Mutations in a minibinder against an iron superoxide dismutase

The binder covers a largely helical surface of the iron superoxide dismutase from Methanothermobacter marburgensis, where aromatic side chains lie among charged residues and adjoining loops. It is an 87-residue minibinder that meets this surface mainly through its first two helices. All structures and binding effects described here are computed, and none has been measured.

Target sequence: MEKKFYELPELPYPYDALEPYISEEQLRIHHEKHHQAYVDGANGVLRKLDDARENGEEVDIKAALKELSFHVGGYVLHLFFWGNMGPADECGGEPDGRLAEYIEKDFGSFQRFKKEFSQAAVSAEGSGWAVLTYCQRTDRLFIMQVEKHNVNVIPHFRILMVLDVWEHAYYIDYRNVRPDYVEAFWNIVNWKEVEKRFDDLF

Starting binder: QPRYTFEEIAEYIREDYGDIYEEFKAAGDEEGVRNLIEDAEFFMDSYVRGGLAPEVSDEELEDLLDEAYERLRDIFGDDFDLFLRLR

Co-folded model of the target and the binder:
Amino acid sequence: MEKKFYELPELPYPYDALEPYISEEQLRIHHEKHHQAYVDGANGVLRKLDDARENGEEVDIKAALKELSFHVGGYVLHLFFWGNMGPADECGGEPDGRLAEYIEKDFGSFQRFKKEFSQAAVSAEGSGWAVLTYCQRTDRLFIMQVEKHNVNVIPHFRILMVLDVWEHAYYIDYRNVRPDYVEAFWNIVNWKEVEKRFDDLF
Amino acid sequence: QPRYTFEEIAEYIREDYGDIYEEFKAAGDEEGVRNLIEDAEFFMDSYVRGGLAPEVSDEELEDLLDEAYERLRDIFGDDFDLFLRLR
Repeated sequence: MEKKFYELPELPYPYDALEPYISEEQLRIHHEKHHQAYVDGANGVLRKLDDARENGEEVDIKAALKELSFHVGGYVLHLFFWGNMGPADECGGEPDGRLAEYIEKDFGSFQRFKKEFSQAAVSAEGSGWAVLTYCQRTDRLFIMQVEKHNVNVIPHFRILMVLDVWEHAYYIDYRNVRPDYVEAFWNIVNWKEVEKRFDDLF
Repeated sequence: QPRYTFEEIAEYIREDYGDIYEEFKAAGDEEGVRNLIEDAEFFMDSYVRGGLAPEVSDEELEDLLDEAYERLRDIFGDDFDLFLRLR
């Protein structure tokens, strides 16, 4: 069976589609350099492991697994990130349907959810992510605050929406003012995609 | 084939991260400076390991990483050394 590797996906929109909230320059660099680096890093580890297994060679497994976790985490989170954003004239606002009902049930209101998610994004220590997830075992939505790409990740929680708060995600447009970037995000959330991710779980 | 040369990636980091670093430093944003340096270091490390040198020896990889750290130190100065001590 042929071995598959990660590939950088095309964005679901042109590089200027998120203006004025995320500039073309910011988005292009984020996709073409940073996301690409996670693809290359993940594939580099996969090839190293494949070659060592085929040739009966030793690998520093501790280092390799840390690298794999980090790069695959970066790859996957950016994949979700592009999909849950879109042009402001088509996106933003609030969700509908099942997702809206669960947000009210689990957080009390959309306004409370938005506040908690924004606080998670702004308060993430260093580089990381704020993530909306679903736990099937308890039938609940959860906010997950991820450090880097792979720390504080709760296993089996299904990712619905991610917000990248690594400095490279916003510093060109927002400099050192992460709260302004987080506030801008709410204008470009692709709720249709987030709703679909949630509905597909049922 | 490498997607970019080592010099091309180093120049990208100098041009992009370097200008922002000076801005954060002038603003006195110590946490912002550390976060920016961390971001740059992870990017350079990922590129060296996955993009530039996927099939080199462990010794060759170590040499490339040492060179990468010297380039980051040239850009960020003493703040890079502080980042390394605190991480």

Each variant is compared with the parent, the best design up to that point. Mutated residues always belong to the binder.

The first variant has tyrosine in place of Arg3, glutamate in place of Ile20, lysine in place of Phe24 and arginine in place of Asp39. Arg3 pairs with target Asp40, Ile20 and Phe24 rest on target Arg175, and Asp39 hydrogen-bonds to the backbone of target Glu167 and His168. The variant is predicted to bind more weakly and is discarded. It docks differently, with Lys24 off the target and Arg39 paired with target Glu167 but near target Arg178. Lost backbone bonds and charge repulsion may both contribute.

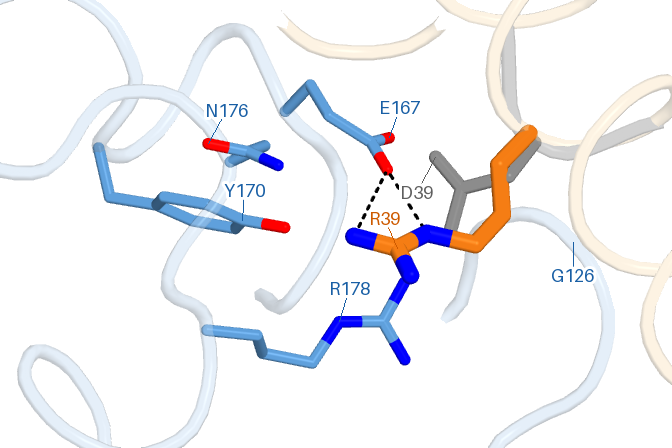
Arginine (orange) in place of Asp39 (gray), with target Gly126, Glu167 and Arg178 (blue) and the parent overlaid on the new pose. Throughout, dashed lines are the polar contacts of just the one model drawn; the discussion ignores those that don't recur across predictions.

The next carries leucine in place of Asp16, glutamate in place of Asn35, serine in place of Glu38 and asparagine in place of Arg49. Asp16 grazes the target, while the others make polar contacts with target Glu167, Ser127 and Glu67, respectively. Together the mutations are predicted to impair binding, so the parent stays. The binder shifts, bringing Leu16 against target His168 and Tyr171 and Glu35 to the backbone of target Ser127. These gains apparently fail to offset the lost polar contacts.

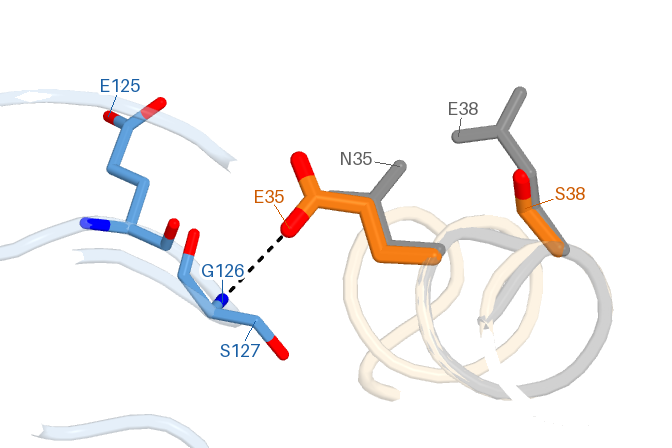
Glutamate in place of Asn35 and serine in place of Glu38, with target Glu125, Gly126 and Ser127 and the parent overlaid on the new pose.

Tyrosine in place of Phe42 alters a second-helix ring that sits against target Phe70, Lys148 and Trp166. Predicted binding is essentially unchanged, and phenylalanine is retained. The new ring keeps the same neighbors, and its hydroxyl seems to find no partner.

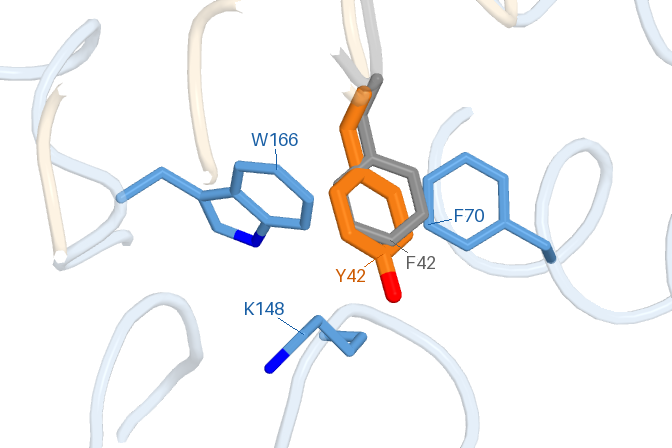
Tyrosine in place of Phe42, with target Phe70, Lys148 and Trp166.

Another variant combines serine in place of Asp29, glutamine in place of Glu38 and arginine in place of Gly51. The two acids hydrogen-bond to target Asn176 and Ser127, respectively, and Gly51 brushes target Asp40. It performs much like the parent in silico and is not kept. Gln38 preserves its bond, Ser29 loses contact, and Arg51 takes over the salt bridge to target Asp40 from binder Arg3, so gains and losses may cancel.

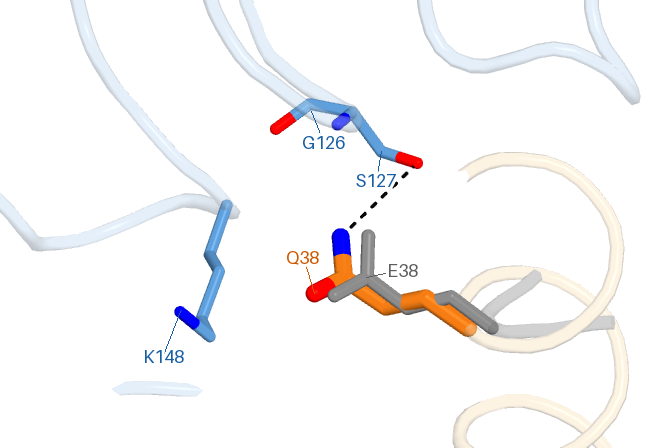
Glutamine in place of Glu38, with target Gly126, Ser127 and Lys148.

In the first helix, tyrosine in place of Phe24 modifies a ring lying against target Arg175 and Asn176. The mutation is predicted to improve binding slightly and enters the parent. Tyr24 keeps that packing and adds hydrogen bonds to target Glu167 and the backbone of target Arg175 and Asn176. A hydroxyl probably helps here because polar partners are already within reach.

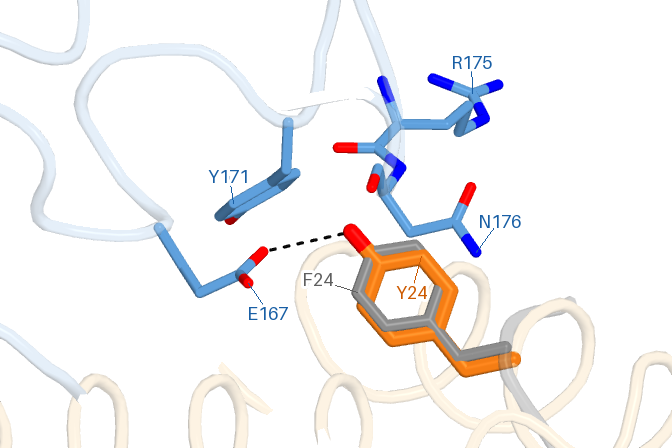
Tyrosine in place of Phe24, with target Glu167, Arg175 and Asn176.

Aspartate in place of Arg87 reverses the side-chain charge at the binder's C-terminus, which has no lasting contact with the target. Little change in binding is expected, and arginine stays. Asp87 is likewise unengaged, which probably explains the indifference.

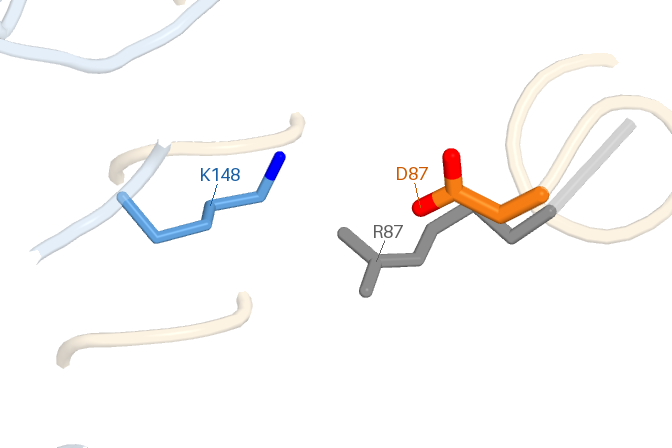
Aspartate in place of Arg87, with target Lys148.

The following variant has isoleucine in place of Tyr17, arginine in place of Tyr24, threonine in place of Phe43 and glutamine in place of Gly50. Tyr17 leans on target Tyr171, Tyr24 grips the loop bearing target Arg175, Phe43 covers target Lys33, His34 and Ala37, and Gly50 skims target Asp40. It is expected to be a far weaker binder and is dropped. No reliable bound arrangement emerges, so new contacts cannot be assigned. Removing several interface rings at once is a plausible cause.

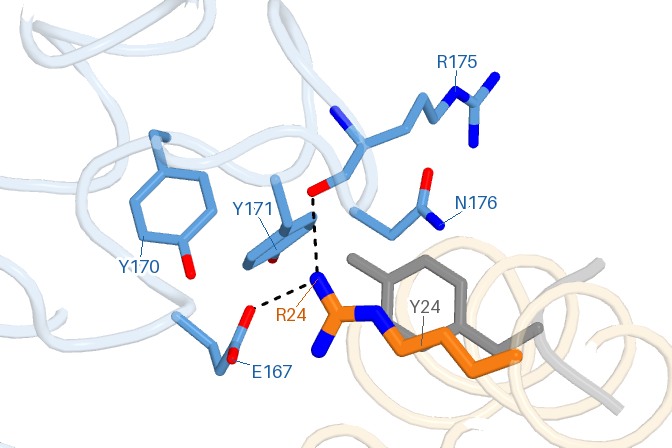
Arginine in place of Tyr24, with target Glu167, Tyr171, Arg175 and Asn176.

Lysine in place of Arg49 changes a second-helix residue that lies against target Glu67 and pairs with its charge. Predicted binding holds about level, and the parent stands. Lysine loses the packing but keeps the salt bridge, suggesting that either positive side chain serves.

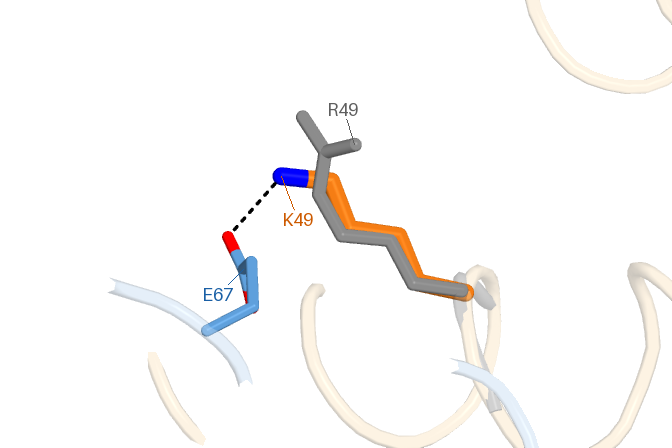
Lysine in place of Arg49, with target Glu67.

Serine in place of Tyr24, methionine in place of Asp39 and glutamate in place of Phe43 are tried together. The original residues engage the target around Arg175, His168 and His34, respectively. This set is predicted to diminish binding greatly and is discarded. The binder cannot be placed with confidence. Serine is presumably too short to replace the ring, methionine cannot reproduce the carboxylate's hydrogen bonds, and glutamate puts charge into a packing site, though their effects cannot be separated.

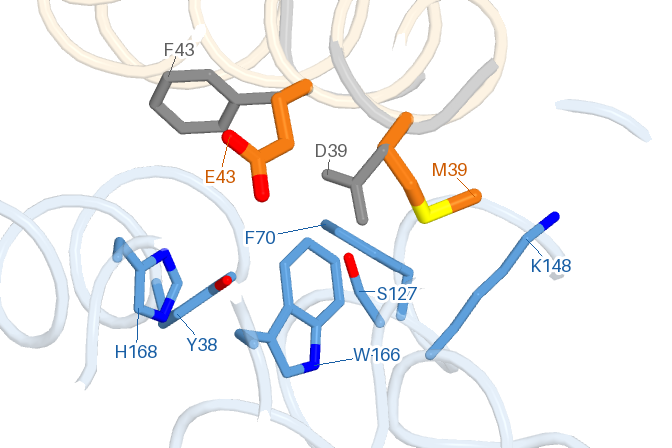
Methionine in place of Asp39 and glutamate in place of Phe43, with target Tyr38, Trp166 and His168 and the parent overlaid on the new pose.

Next come tyrosine in place of Arg3, tryptophan in place of both Tyr12 and Ile20, and leucine in place of Gly32. Arg3 meets target Gln36 and Asp40, Tyr12 target Lys33, and Ile20 target Tyr171 and Arg175, while Gly32 just reaches target Glu167. The variant underperforms severely in silico and is set aside. Tyr3 turns to target Arg47, Trp20 spreads over target His168, Tyr171 and Ile172, and Leu32 meets target Asn176, but Trp12 makes little contact. Binder Tyr24 loses its hold on target Arg175, so the added bulk may unseat the first helix.

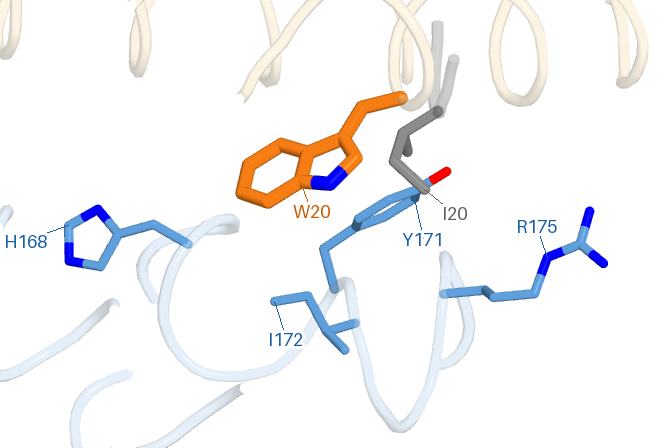
Tryptophan in place of Ile20, with target His168, Tyr171, Ile172 and Arg175.

A further variant has lysine in place of Arg3, alanine in place of Gly32, tyrosine in place of Phe43 and threonine in place of Ser46. Arg3 pairs with target Asp40, Gly32 grazes target Glu167, Phe43 covers target Lys33, His34 and Ala37, and Ser46 hydrogen-bonds to target His71. It is predicted to bind more tightly and becomes the parent. Lys3 bonds to target Asp40 through its own backbone, Ala32 stays peripheral, Tyr43 keeps the ring's neighbors, and Thr46 nestles against target Ala37 and His71. Binder Tyr17 also gains a hydrogen bond to target His34. The small additions may refine the fit, but this variant isolates none of them.

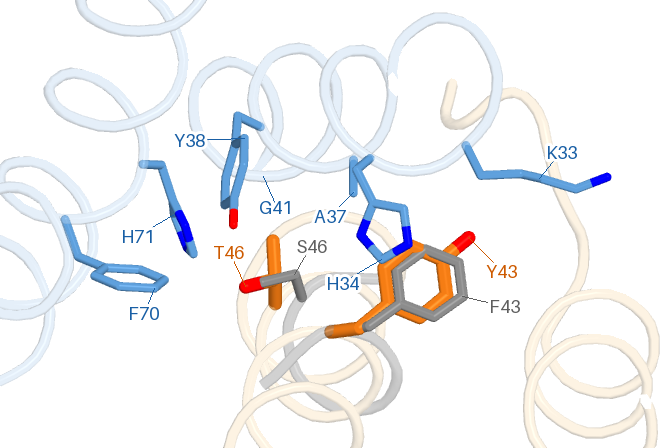
Threonine in place of Ser46 and tyrosine in place of Phe43, with target Lys33, His34, Ala37 and His71.

Glutamate in place of Asp29, glutamine in place of Asn35 and asparagine in place of Asp39 alter residues touching, in order, target Asn176, target Gly126 and Glu167, and target Trp166 through His168. The variant probably underperforms in silico and is not adopted. Glu29 keeps its bond, but Gln35 makes only glancing contacts. Asn39 retains the backbone bonds and reaches target Ser127, yet loses the bond to the side chain of target His168. This patch may be sensitive to both length and charge.

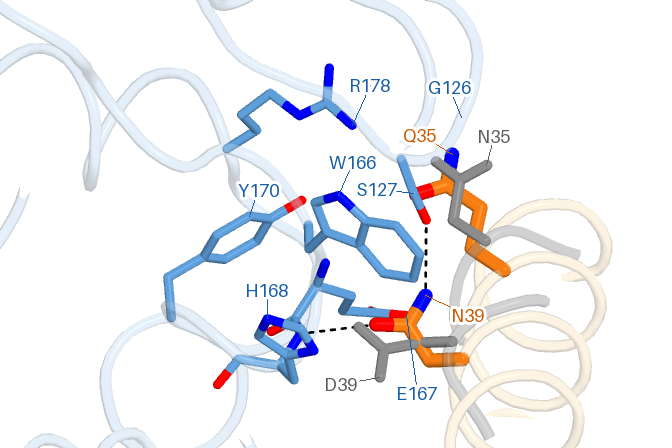
Asparagine in place of Asp39 and glutamine in place of Asn35, with target Ser127, Trp166, Glu167 and His168.

Lysine in place of Leu36 puts a charge where the second helix touches target Glu167 and Tyr171. Binding is predicted to stay about the same, and leucine remains. Lys36 forms a salt bridge with target Glu167 but leaves target Tyr171, apparently an even trade.

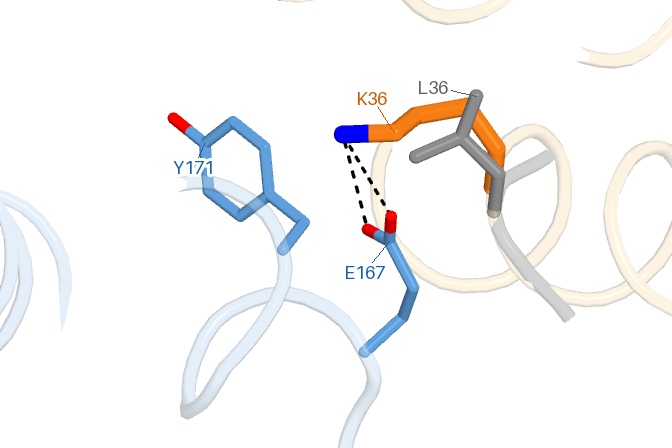
Lysine in place of Leu36, with target Glu167 and Tyr171.

Another combination has proline in place of Lys3, phenylalanine in place of Tyr4, valine in place of Ile20 and serine in place of Ala32. The Lys3 backbone bonds to target Asp40, and Tyr4 to the backbone of target Glu32. Ile20 rests on target Tyr171 and Arg175, and Ala32 brushes target Glu167 and Asn176. The result is expected to be a weaker binder and is dropped. Val20 and Ser32 keep similar contacts, but both N-terminal hydrogen bonds vanish. Proline has no backbone NH and phenylalanine no hydroxyl, which may account for the decline.

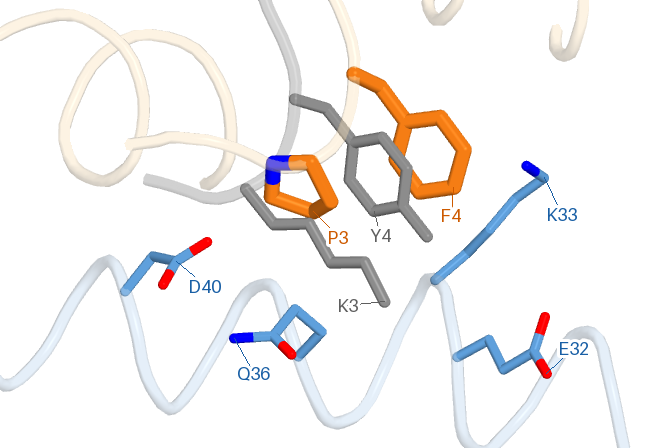
Phenylalanine in place of Tyr4 and proline in place of Lys3, with target Glu32, Lys33, Gln36 and Asp40.

Phenylalanine in place of Tyr43 restores the original ring over target Lys33, His34 and Ala37. The reversal is predicted to impair binding, so tyrosine stays, and its hydroxyl appears to matter in this parent. Phe43 touches the same residues, leaving the reason unclear. Binder Tyr17 loses its bond to target His34, but that also happens with Lys36 at no evident cost.

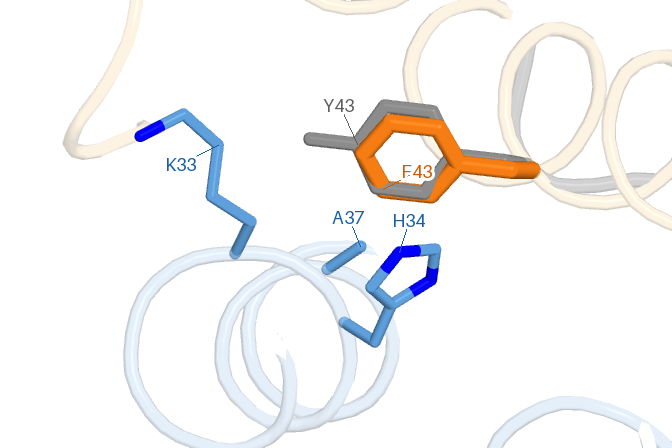
Phenylalanine in place of Tyr43, with target Lys33, His34 and Ala37.

Valine in place of Ile20 returns, now with phenylalanine in place of Glu41 and alanine in place of Gly51. Ile20 lies on target Tyr171 and Arg175, Glu41 has no stable target partner, and Gly51 skims target Asp40 and Gly41. These mutations are predicted to boost binding, and all are kept. Val20 preserves the packing, Phe41 remains off the interface, and Ala51 settles against target Asp40. Alanine's added contact and preference for helices could explain the gain, although it is not tested alone.

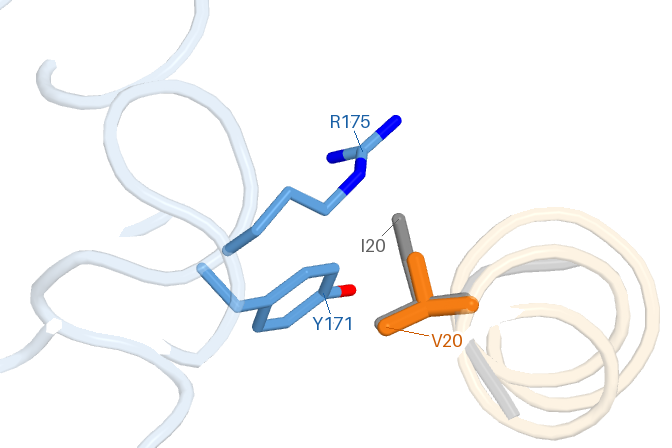
Valine in place of Ile20, with target Tyr171 and Arg175.

This variant is the best overall, with a confidently modelled interface, and is predicted to bind far more tightly than the starting binder. It carries Lys3, Val20, Tyr24, Ala32, Phe41, Tyr43, Thr46 and Ala51.

Final binder: QPKYTFEEIAEYIREDYGDVYEEYKAAGDEEAVRNLIEDAFFYMDTYVRGALAPEVSDEELEDLLDEAYERLRDIFGDDFDLFLRLR

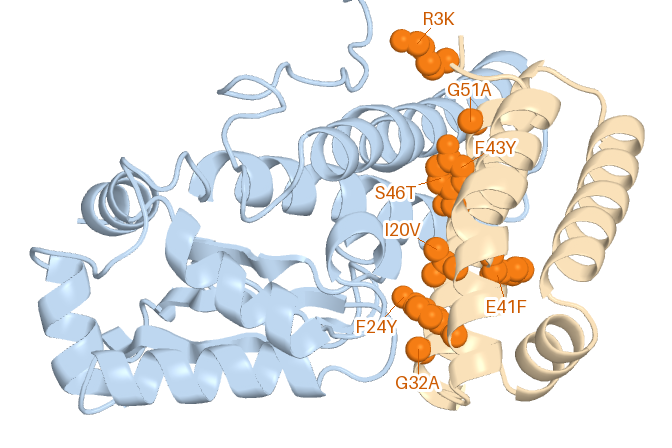
The whole final complex, with the target pale blue, the binder pale orange and side chains that differ from the start as orange spheres.

The predictions favor a second helix with aspartate at position 39, bonding to target Glu167 and His168, either phenylalanine or tyrosine at 42, against target Phe70 and Trp166, and tyrosine at 43, over target Lys33, His34 and Ala37. In the first helix they favor tyrosine at 24 for the loop bearing target Arg175 and Asn176, supported by isoleucine or valine at 20. Either arginine or lysine at 49 suits target Glu67. Grouped mutations give less direct support for hydrogen-bond donors at 3 and 4, tyrosines at 12 and 17, asparagine at 35, threonine at 46 and alanine at 51. The predictions disfavor combinations that strip away interface rings, replace binder Asp39, crowd the first helix with tryptophans or remove the N-terminal hydrogen bonds.